# Side-chain swaps in a minibinder against an Hsp90 ATPase activator homologue

The target was the Activator of Hsp90 ATPase homologue 1/2-like C-terminal domain-containing protein from Edaphobacter.

Target sequence: MAAVVEQAEGKGLKLELTRVIKASRERVFDVWTRPEFVRQWFGGEVRPCSRAEADPRAGGTYLFEMTGTTGGSGTDVSTSRVTGRYVTVNPFDLLVFTWCGDWNPTEESLVTVALRDVDGGTEIKLTQERFATEASRDAHRNGWTGPLDKLVRFAETK

Starting binder sequence: SRRRRLAAFLFDLDLEEFMRLMRELEREFRRRFPGASEEDRRRFASFIGDLTWDFMFFLGRRFFR

All structures were modeled rather than measured, so every effect on binding is a prediction.

## G49N

Against the starting design, the first reference, G49N gave a large predicted loss. In the binder's second helix, G49 had only grazed target N142 and G143. Asparagine hydrogen-bonded to their backbones and packed against G143, but the binder shifted, and its M56 and R61 lost contacts with target H140 and T79. The helix probably lay too close to the target here to accommodate this side chain.

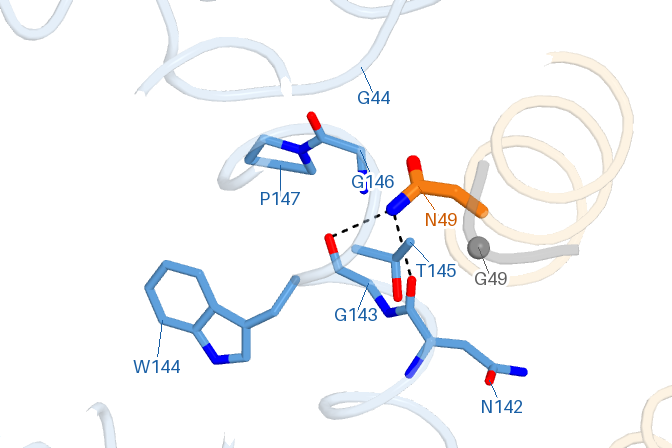
G49N near target N142 and G143, with the old side chain gray, the new one orange and target residues blue. Here and below, any dashes link polar atoms that lie close in one sampled model; the description keeps to bonds found in a majority of the models.

## I48L + R61H + F64M

These second-helix swaps left predicted binding about the same. Binder position 48 remained marginal to target N142, and histidine preserved arginine's hydrogen bond to the backbone of target T79. Methionine at 64 packed against target D102, whereas phenylalanine had rested on W103 and N104. The reference was unchanged.

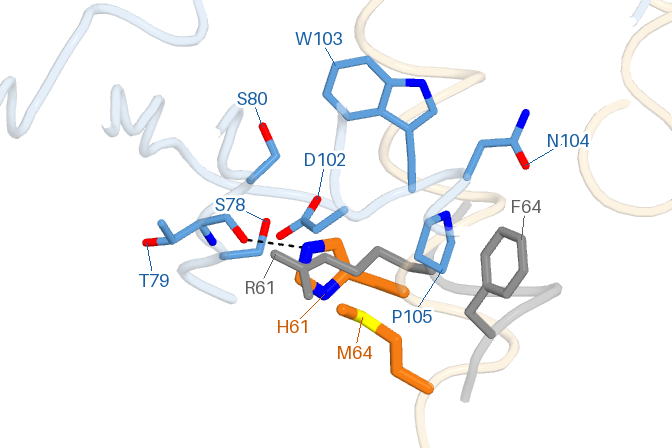
R61H and F64M near target T79, D102, W103 and N104.

## F11Y + E26Q + W53M

This mutant was predicted to bind more tightly and became the reference. Binder position 11 had no steady contact before or after, and 26 only brushed target N142. The clearest change was in the second helix, where W53 had packed on target F42, M66 and G143, and methionine retained only G143. Binder R61 also lost its hydrogen bond and approached the like-charged target R47. The contacts did not explain the gain, and no swap could be credited alone.

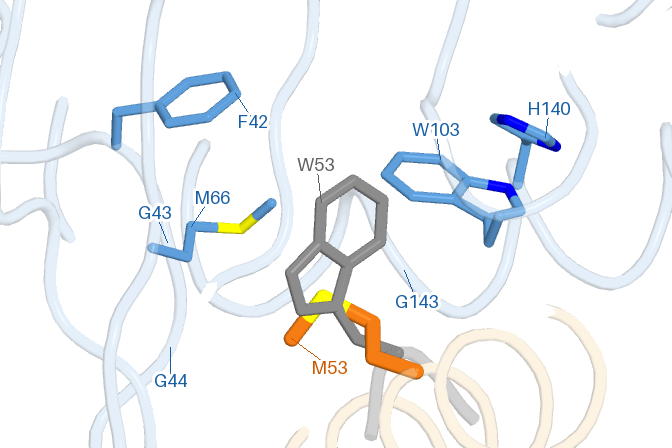
W53M among target F42, M66 and G143.

## S46A

S46A made no appreciable predicted difference and was not adopted. Both side chains barely reached target T145 and G146 from the binder's second helix, suggesting that the serine hydroxyl contributed little.

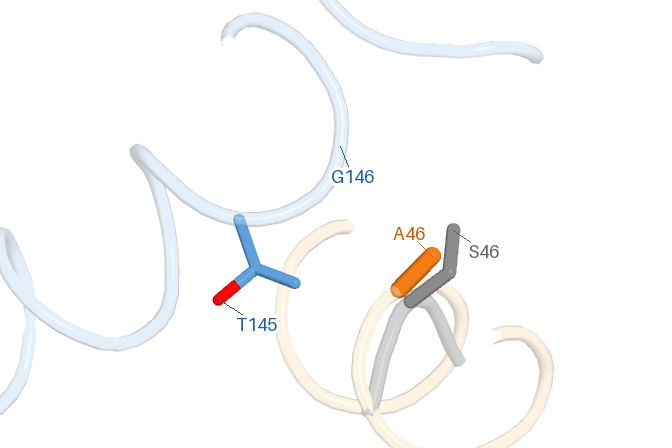
S46A beside target T145 and G146.

## D12N + E16P + M56T

Together, these swaps were predicted to be roughly neutral, and the reference stayed. In the binder's first helix, position 12 remained without a steady partner, while proline at 16 packed against target A135, which glutamate had only skimmed. In the second helix, threonine largely gave up the packing of M56 on target W103 and A139. Opposing effects may have canceled.

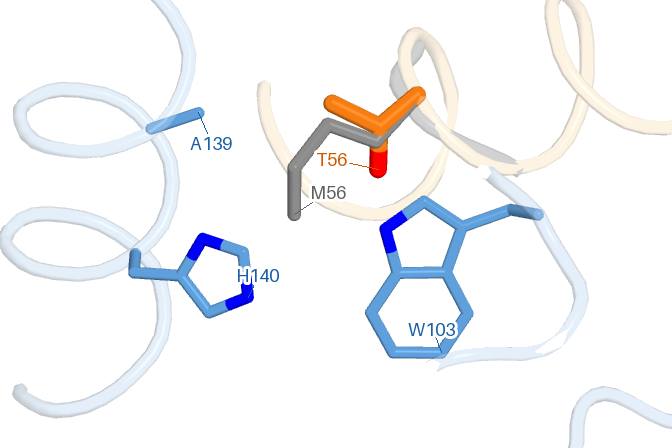
M56T near target W103, A139 and H140.

## M56T

Alone, M56T was predicted to weaken binding and was discarded. The short, branched threonine scarcely reached target W103 and A139, which methionine's long nonpolar chain had spanned. This loss implied that D12N + E16P had compensated in the preceding mutant.

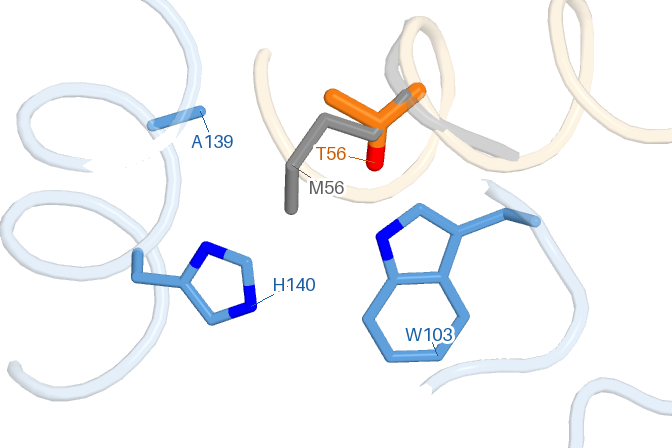
The single swap M56T beside target W103 and A139.

## G49A + D54I + F64M

This combination was expected to hurt and was dropped. Alanine at binder position 49 pressed on target G143. Isoleucine at 54 exchanged a salt bridge with target R47 for packing on V46 and T70, and methionine at 64 kept only P105 of the target's W103–P105 stretch. Binder F57 also came away from target R47, M66 and S80. Crowding at 49 and the missing charge were both plausible causes.

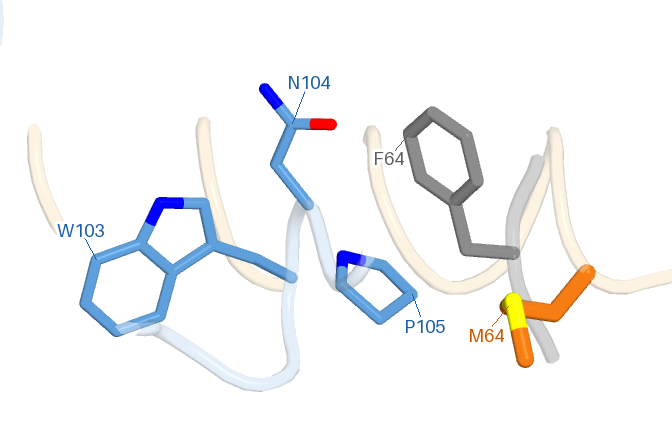
F64M beside target W103, N104 and P105.

## D12N + E16P + S46A

These swaps produced a predicted gain, and all were carried into the reference. Binder P16 again packed on target A135, while N12 had no steady contact and A46 remained peripheral. Because S46A alone had been neutral, the benefit probably came from the first-helix pair. Both removed a negative charge, but their contributions were not separated.

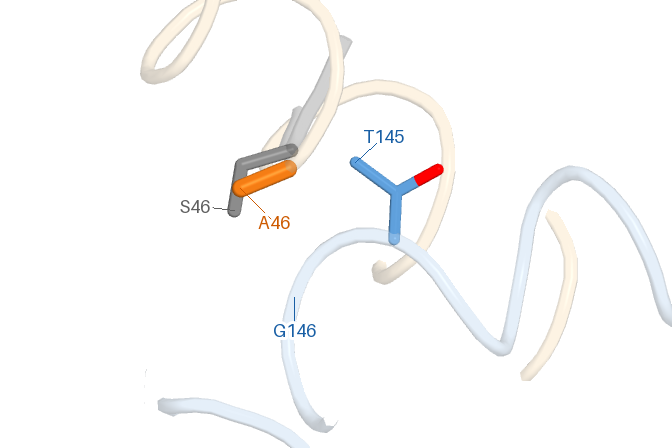
S46A next to target T145 and G146.

## L15I

L15I was predicted to weaken binding and was not retained. Isoleucine still packed on target A135 from the binder's first helix, but binder P16 lost that same partner and M56 lost target H140. Branching close to the backbone, which suits helices less well, may have altered how the binder sat.

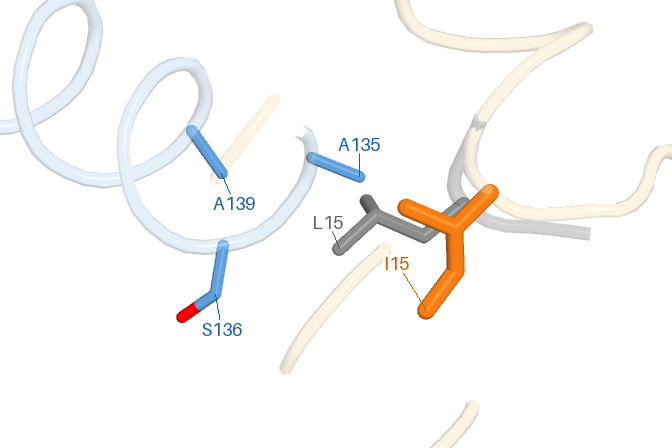
L15I near target A135, S136 and A139.

## L15V + A46K + F64M

This mutant was predicted to bind far more weakly, leaving the reference in place. Valine at binder position 15 hardly reached target A135, and methionine at 64 gave up packing on target W103 and P105. Lysine at 46 lay against target E45, away from alanine's neighbors T145 and G146. Loosening at separate hydrophobic sites may have compounded the loss.

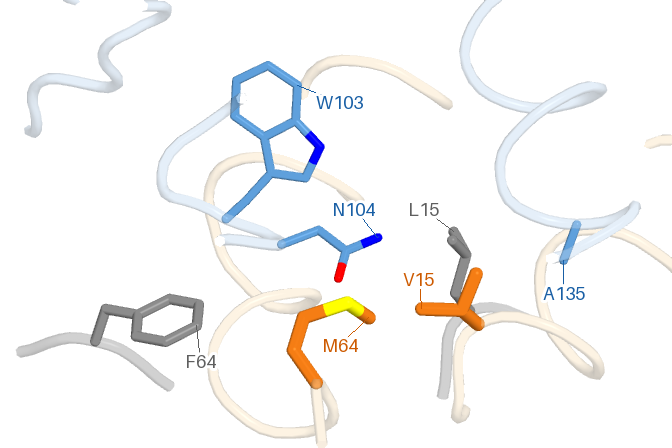
F64M and L15V near target W103, N104 and A135, with the old binder laid onto the new pose.

## M19F + I48V + D54S

The result was a predicted loss, and the mutant was set aside. In the binder's first helix, phenylalanine at 19 preserved packing on target A135, D138 and A139, while position 48 remained marginal. Serine at 54 lost both the salt bridge to target R47 and a hydrogen bond to the G71 backbone. Binder R23 also lost its salt bridge to target D138, so weaker charge pairing was a plausible explanation.

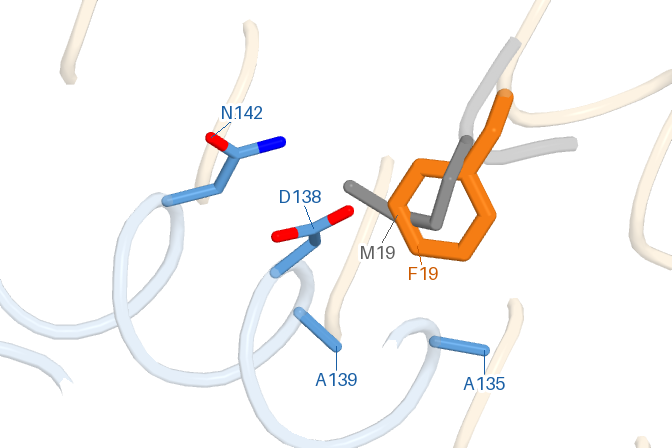
M19F against target A135, D138 and A139.

## M19R + D54N + F57Y

These swaps were expected to hurt and were not kept. Arginine at binder position 19 paired with target D138 but no longer packed on A139; meanwhile binder R23 lost D138 and T52 lost target N142. Asparagine at 54 reduced the salt bridge with target R47 to a hydrogen bond. Tyrosine at 57 kept phenylalanine's partners. New contacts from binder R4 and A8 to the target's P105–T106 loop segment evidently did not compensate.

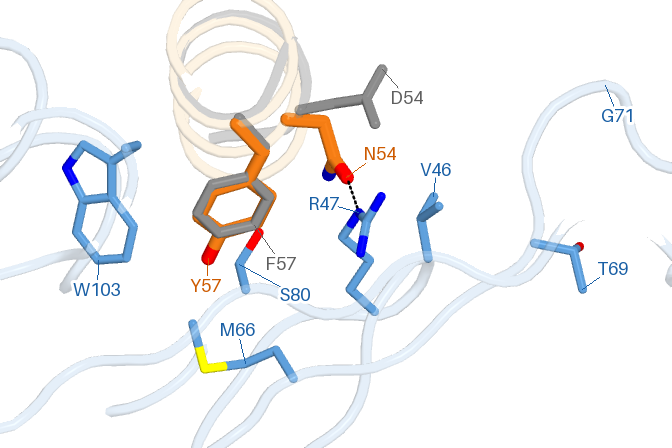
F57Y and D54N near target V46, R47, M66, S80 and W103.

## Q26V + T52E + F57Q

This mutant incurred a large predicted loss and was rejected. It could not be placed reliably, so its contacts were unknown. In the reference, binder Q26 barely met target N142, T52 packed on target A139 and N142 and hydrogen-bonded to the latter, and F57 lay against target R47, M66, S80 and W103. A longer, charged residue at 52 or the missing ring at 57 could have disrupted this central region.

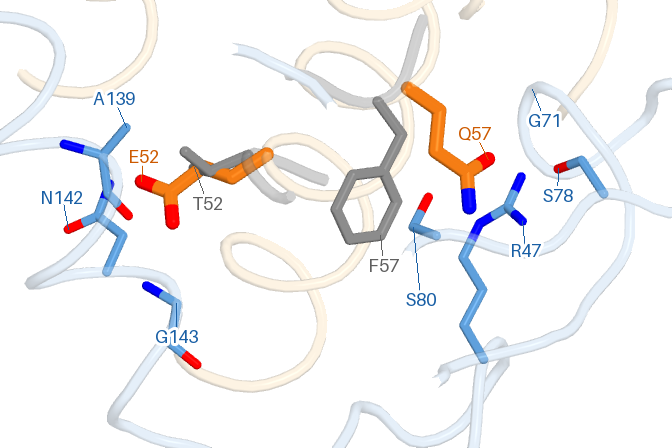
F57Q and T52E near target R47, S80, A139 and N142, with the mutant laid onto the earlier design's pose.

## L13R

L13R was predicted to strengthen binding greatly and became the reference. Neither residue at this first-helix position made steady contact with the target. Elsewhere, binder R4 gained packing on target P105 and T106, and A8 on T106, while binder M53 and M56 lost target W103 and H140, respectively. Arginine may have favored a different seating of the helix, although the same new contacts had appeared in a weaker-ranked mutant and could not alone explain the gain.

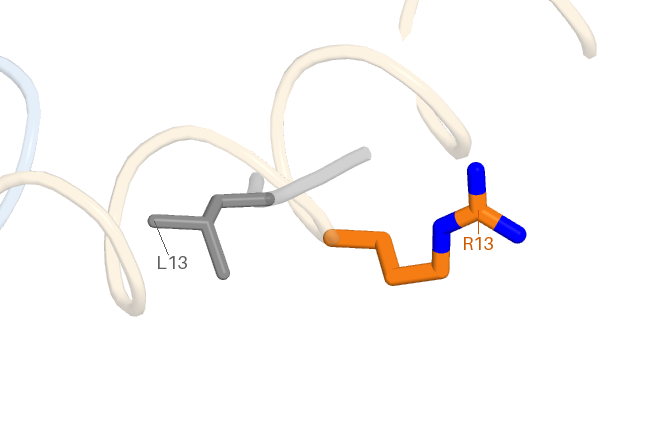
L13R with the old binder laid onto the new pose and no target residue close enough to be drawn.

## M22L + D50S + F64R

This mutant was predicted to bind more weakly and was not adopted. Binder positions 22 and 50 kept their modest contacts with target N142 and V46, respectively. Arginine at 64 abandoned phenylalanine's packing along target W103–T106 for a salt bridge with D102, which binder R65 then lacked. Although binder F63 moved onto the loop, the exchange seemed to trade good aromatic packing for a charge pair already available.

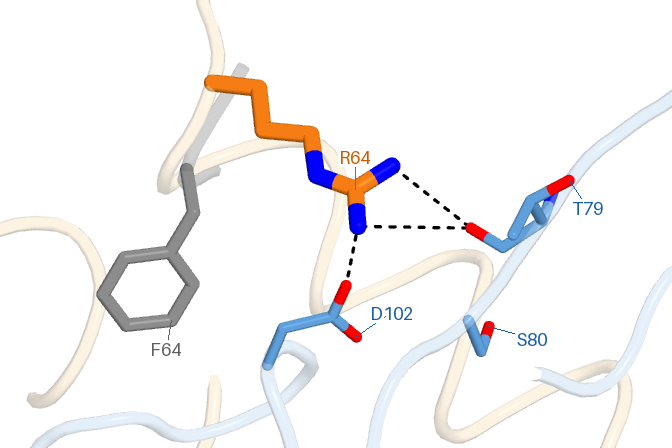
F64R near target T79, S80 and D102, with the old binder laid onto the new pose.

## L15V

On its own, L15V gave a predicted loss, and leucine was retained. Binder L15 now spanned target A135 and A139, whereas the shorter valine reached only A135. Together with L15I, this suggested that leucine's reach and its lack of branching next to the backbone suited the site.

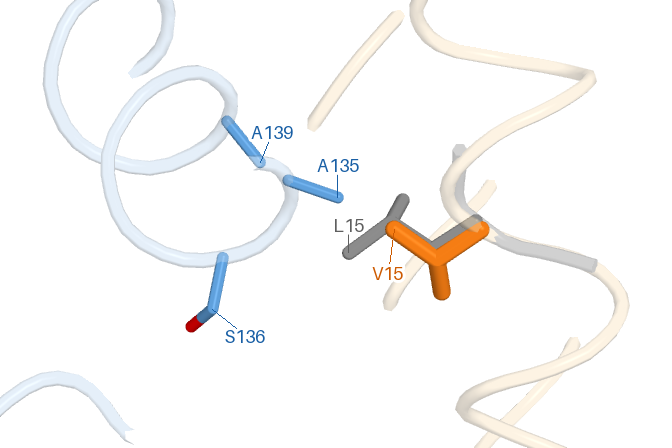
L15V beside target A135, S136 and A139.

## Y11L + L15F + I48L

These swaps were expected to hurt substantially and were discarded. Binder Y11 had by now settled against target W103 and N104, and leucine barely reached N104. Phenylalanine at 15 kept target A135 and A139, while position 48 lost its faint contact. Binder R4, A8 and F64 also lost contacts with the target's N104–T106 segment. Removing the ring at 11 or adding bulk at 15 may have loosened the hold on this loop.

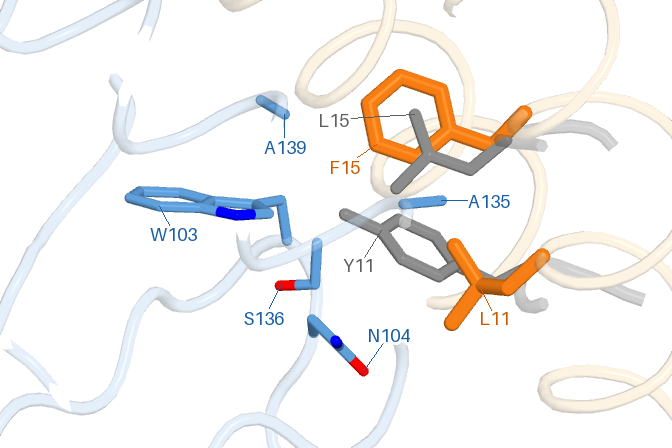
L15F and Y11L near target W103, N104, A135 and A139.

## M56S

M56S was predicted to weaken binding sharply and was dropped. Serine still met target W103 but not A139, and binder R4 and A8 left the target's P105–T106 segment. A new hydrogen bond from binder N12 to target N104 did not make up the difference. As with threonine, a short polar residue seemed unable to replace methionine's nonpolar bridge.

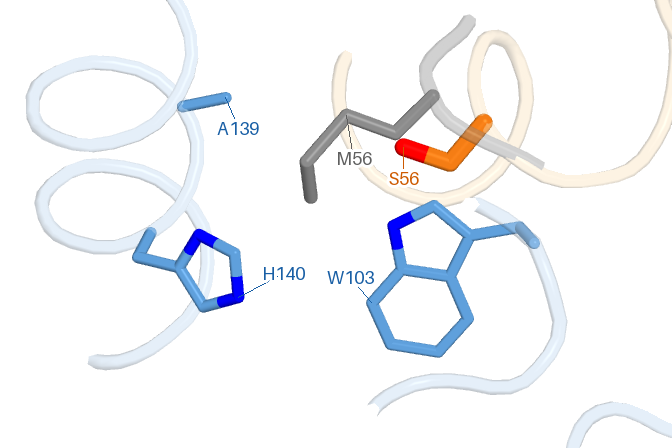
M56S near target W103, A139 and H140.

## P16F

With P16F, predicted binding was essentially unchanged, and the reference stood. Phenylalanine only brushed target A135, against which binder P16 had packed. Proline and its contact therefore appeared dispensable in this background.

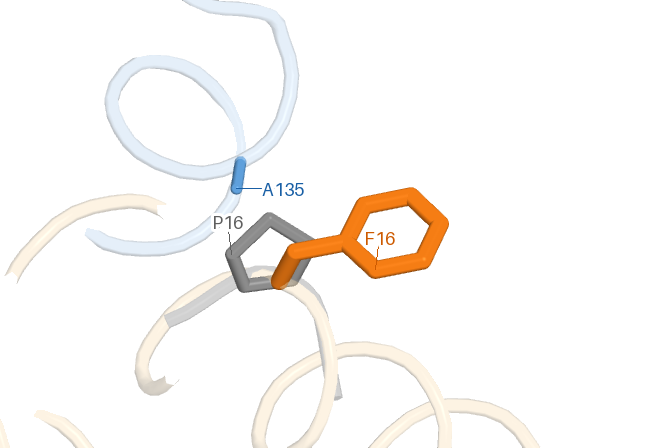
P16F beside target A135.

## The final design and the target's preferences

The best design was the L13R mutant, which carried F11Y + D12N + L13R + E16P + E26Q + S46A + W53M. It had a confidently modeled interface and was predicted to bind far more tightly than the starting design.

Final binder sequence: SRRRRLAAFLYNRDLPEFMRLMRELQREFRRRFPGASEEDRRRFAAFIGDLTMDFMFFLGRRFFR

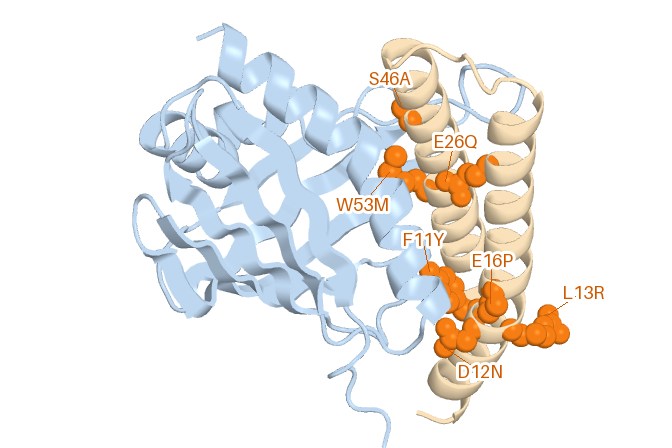
The final complex, with the target pale blue, the binder pale orange and side chains that differ from the start as orange spheres.

The predictions favored nonpolar side chains of suitable reach against the target helix bearing A135 and A139. Single swaps gave the firmest evidence: leucine at binder position 15, methionine at 56 to span target A139 and W103, and glycine at 49 beside target G143. Arginine was favored over leucine at binder position 13, despite making no steady contact.

Combined swaps suggested, less certainly, keeping aromatic rings at binder positions 11, 57 and 64 around target W103, with methionine at 19 against the target helix. They also favored binder T52 for its hydrogen bond to target N142 and binder D54 for its salt bridge to target R47. Binder positions 16 and 46 tolerated some variation.

The predictions argued against added bulk at binder position 49, valine or isoleucine at 15, short polar residues at 56 and, tentatively, removal of the charge at 54. New hydrogen bonds or salt bridges were not expected to help when they came at the cost of established packing.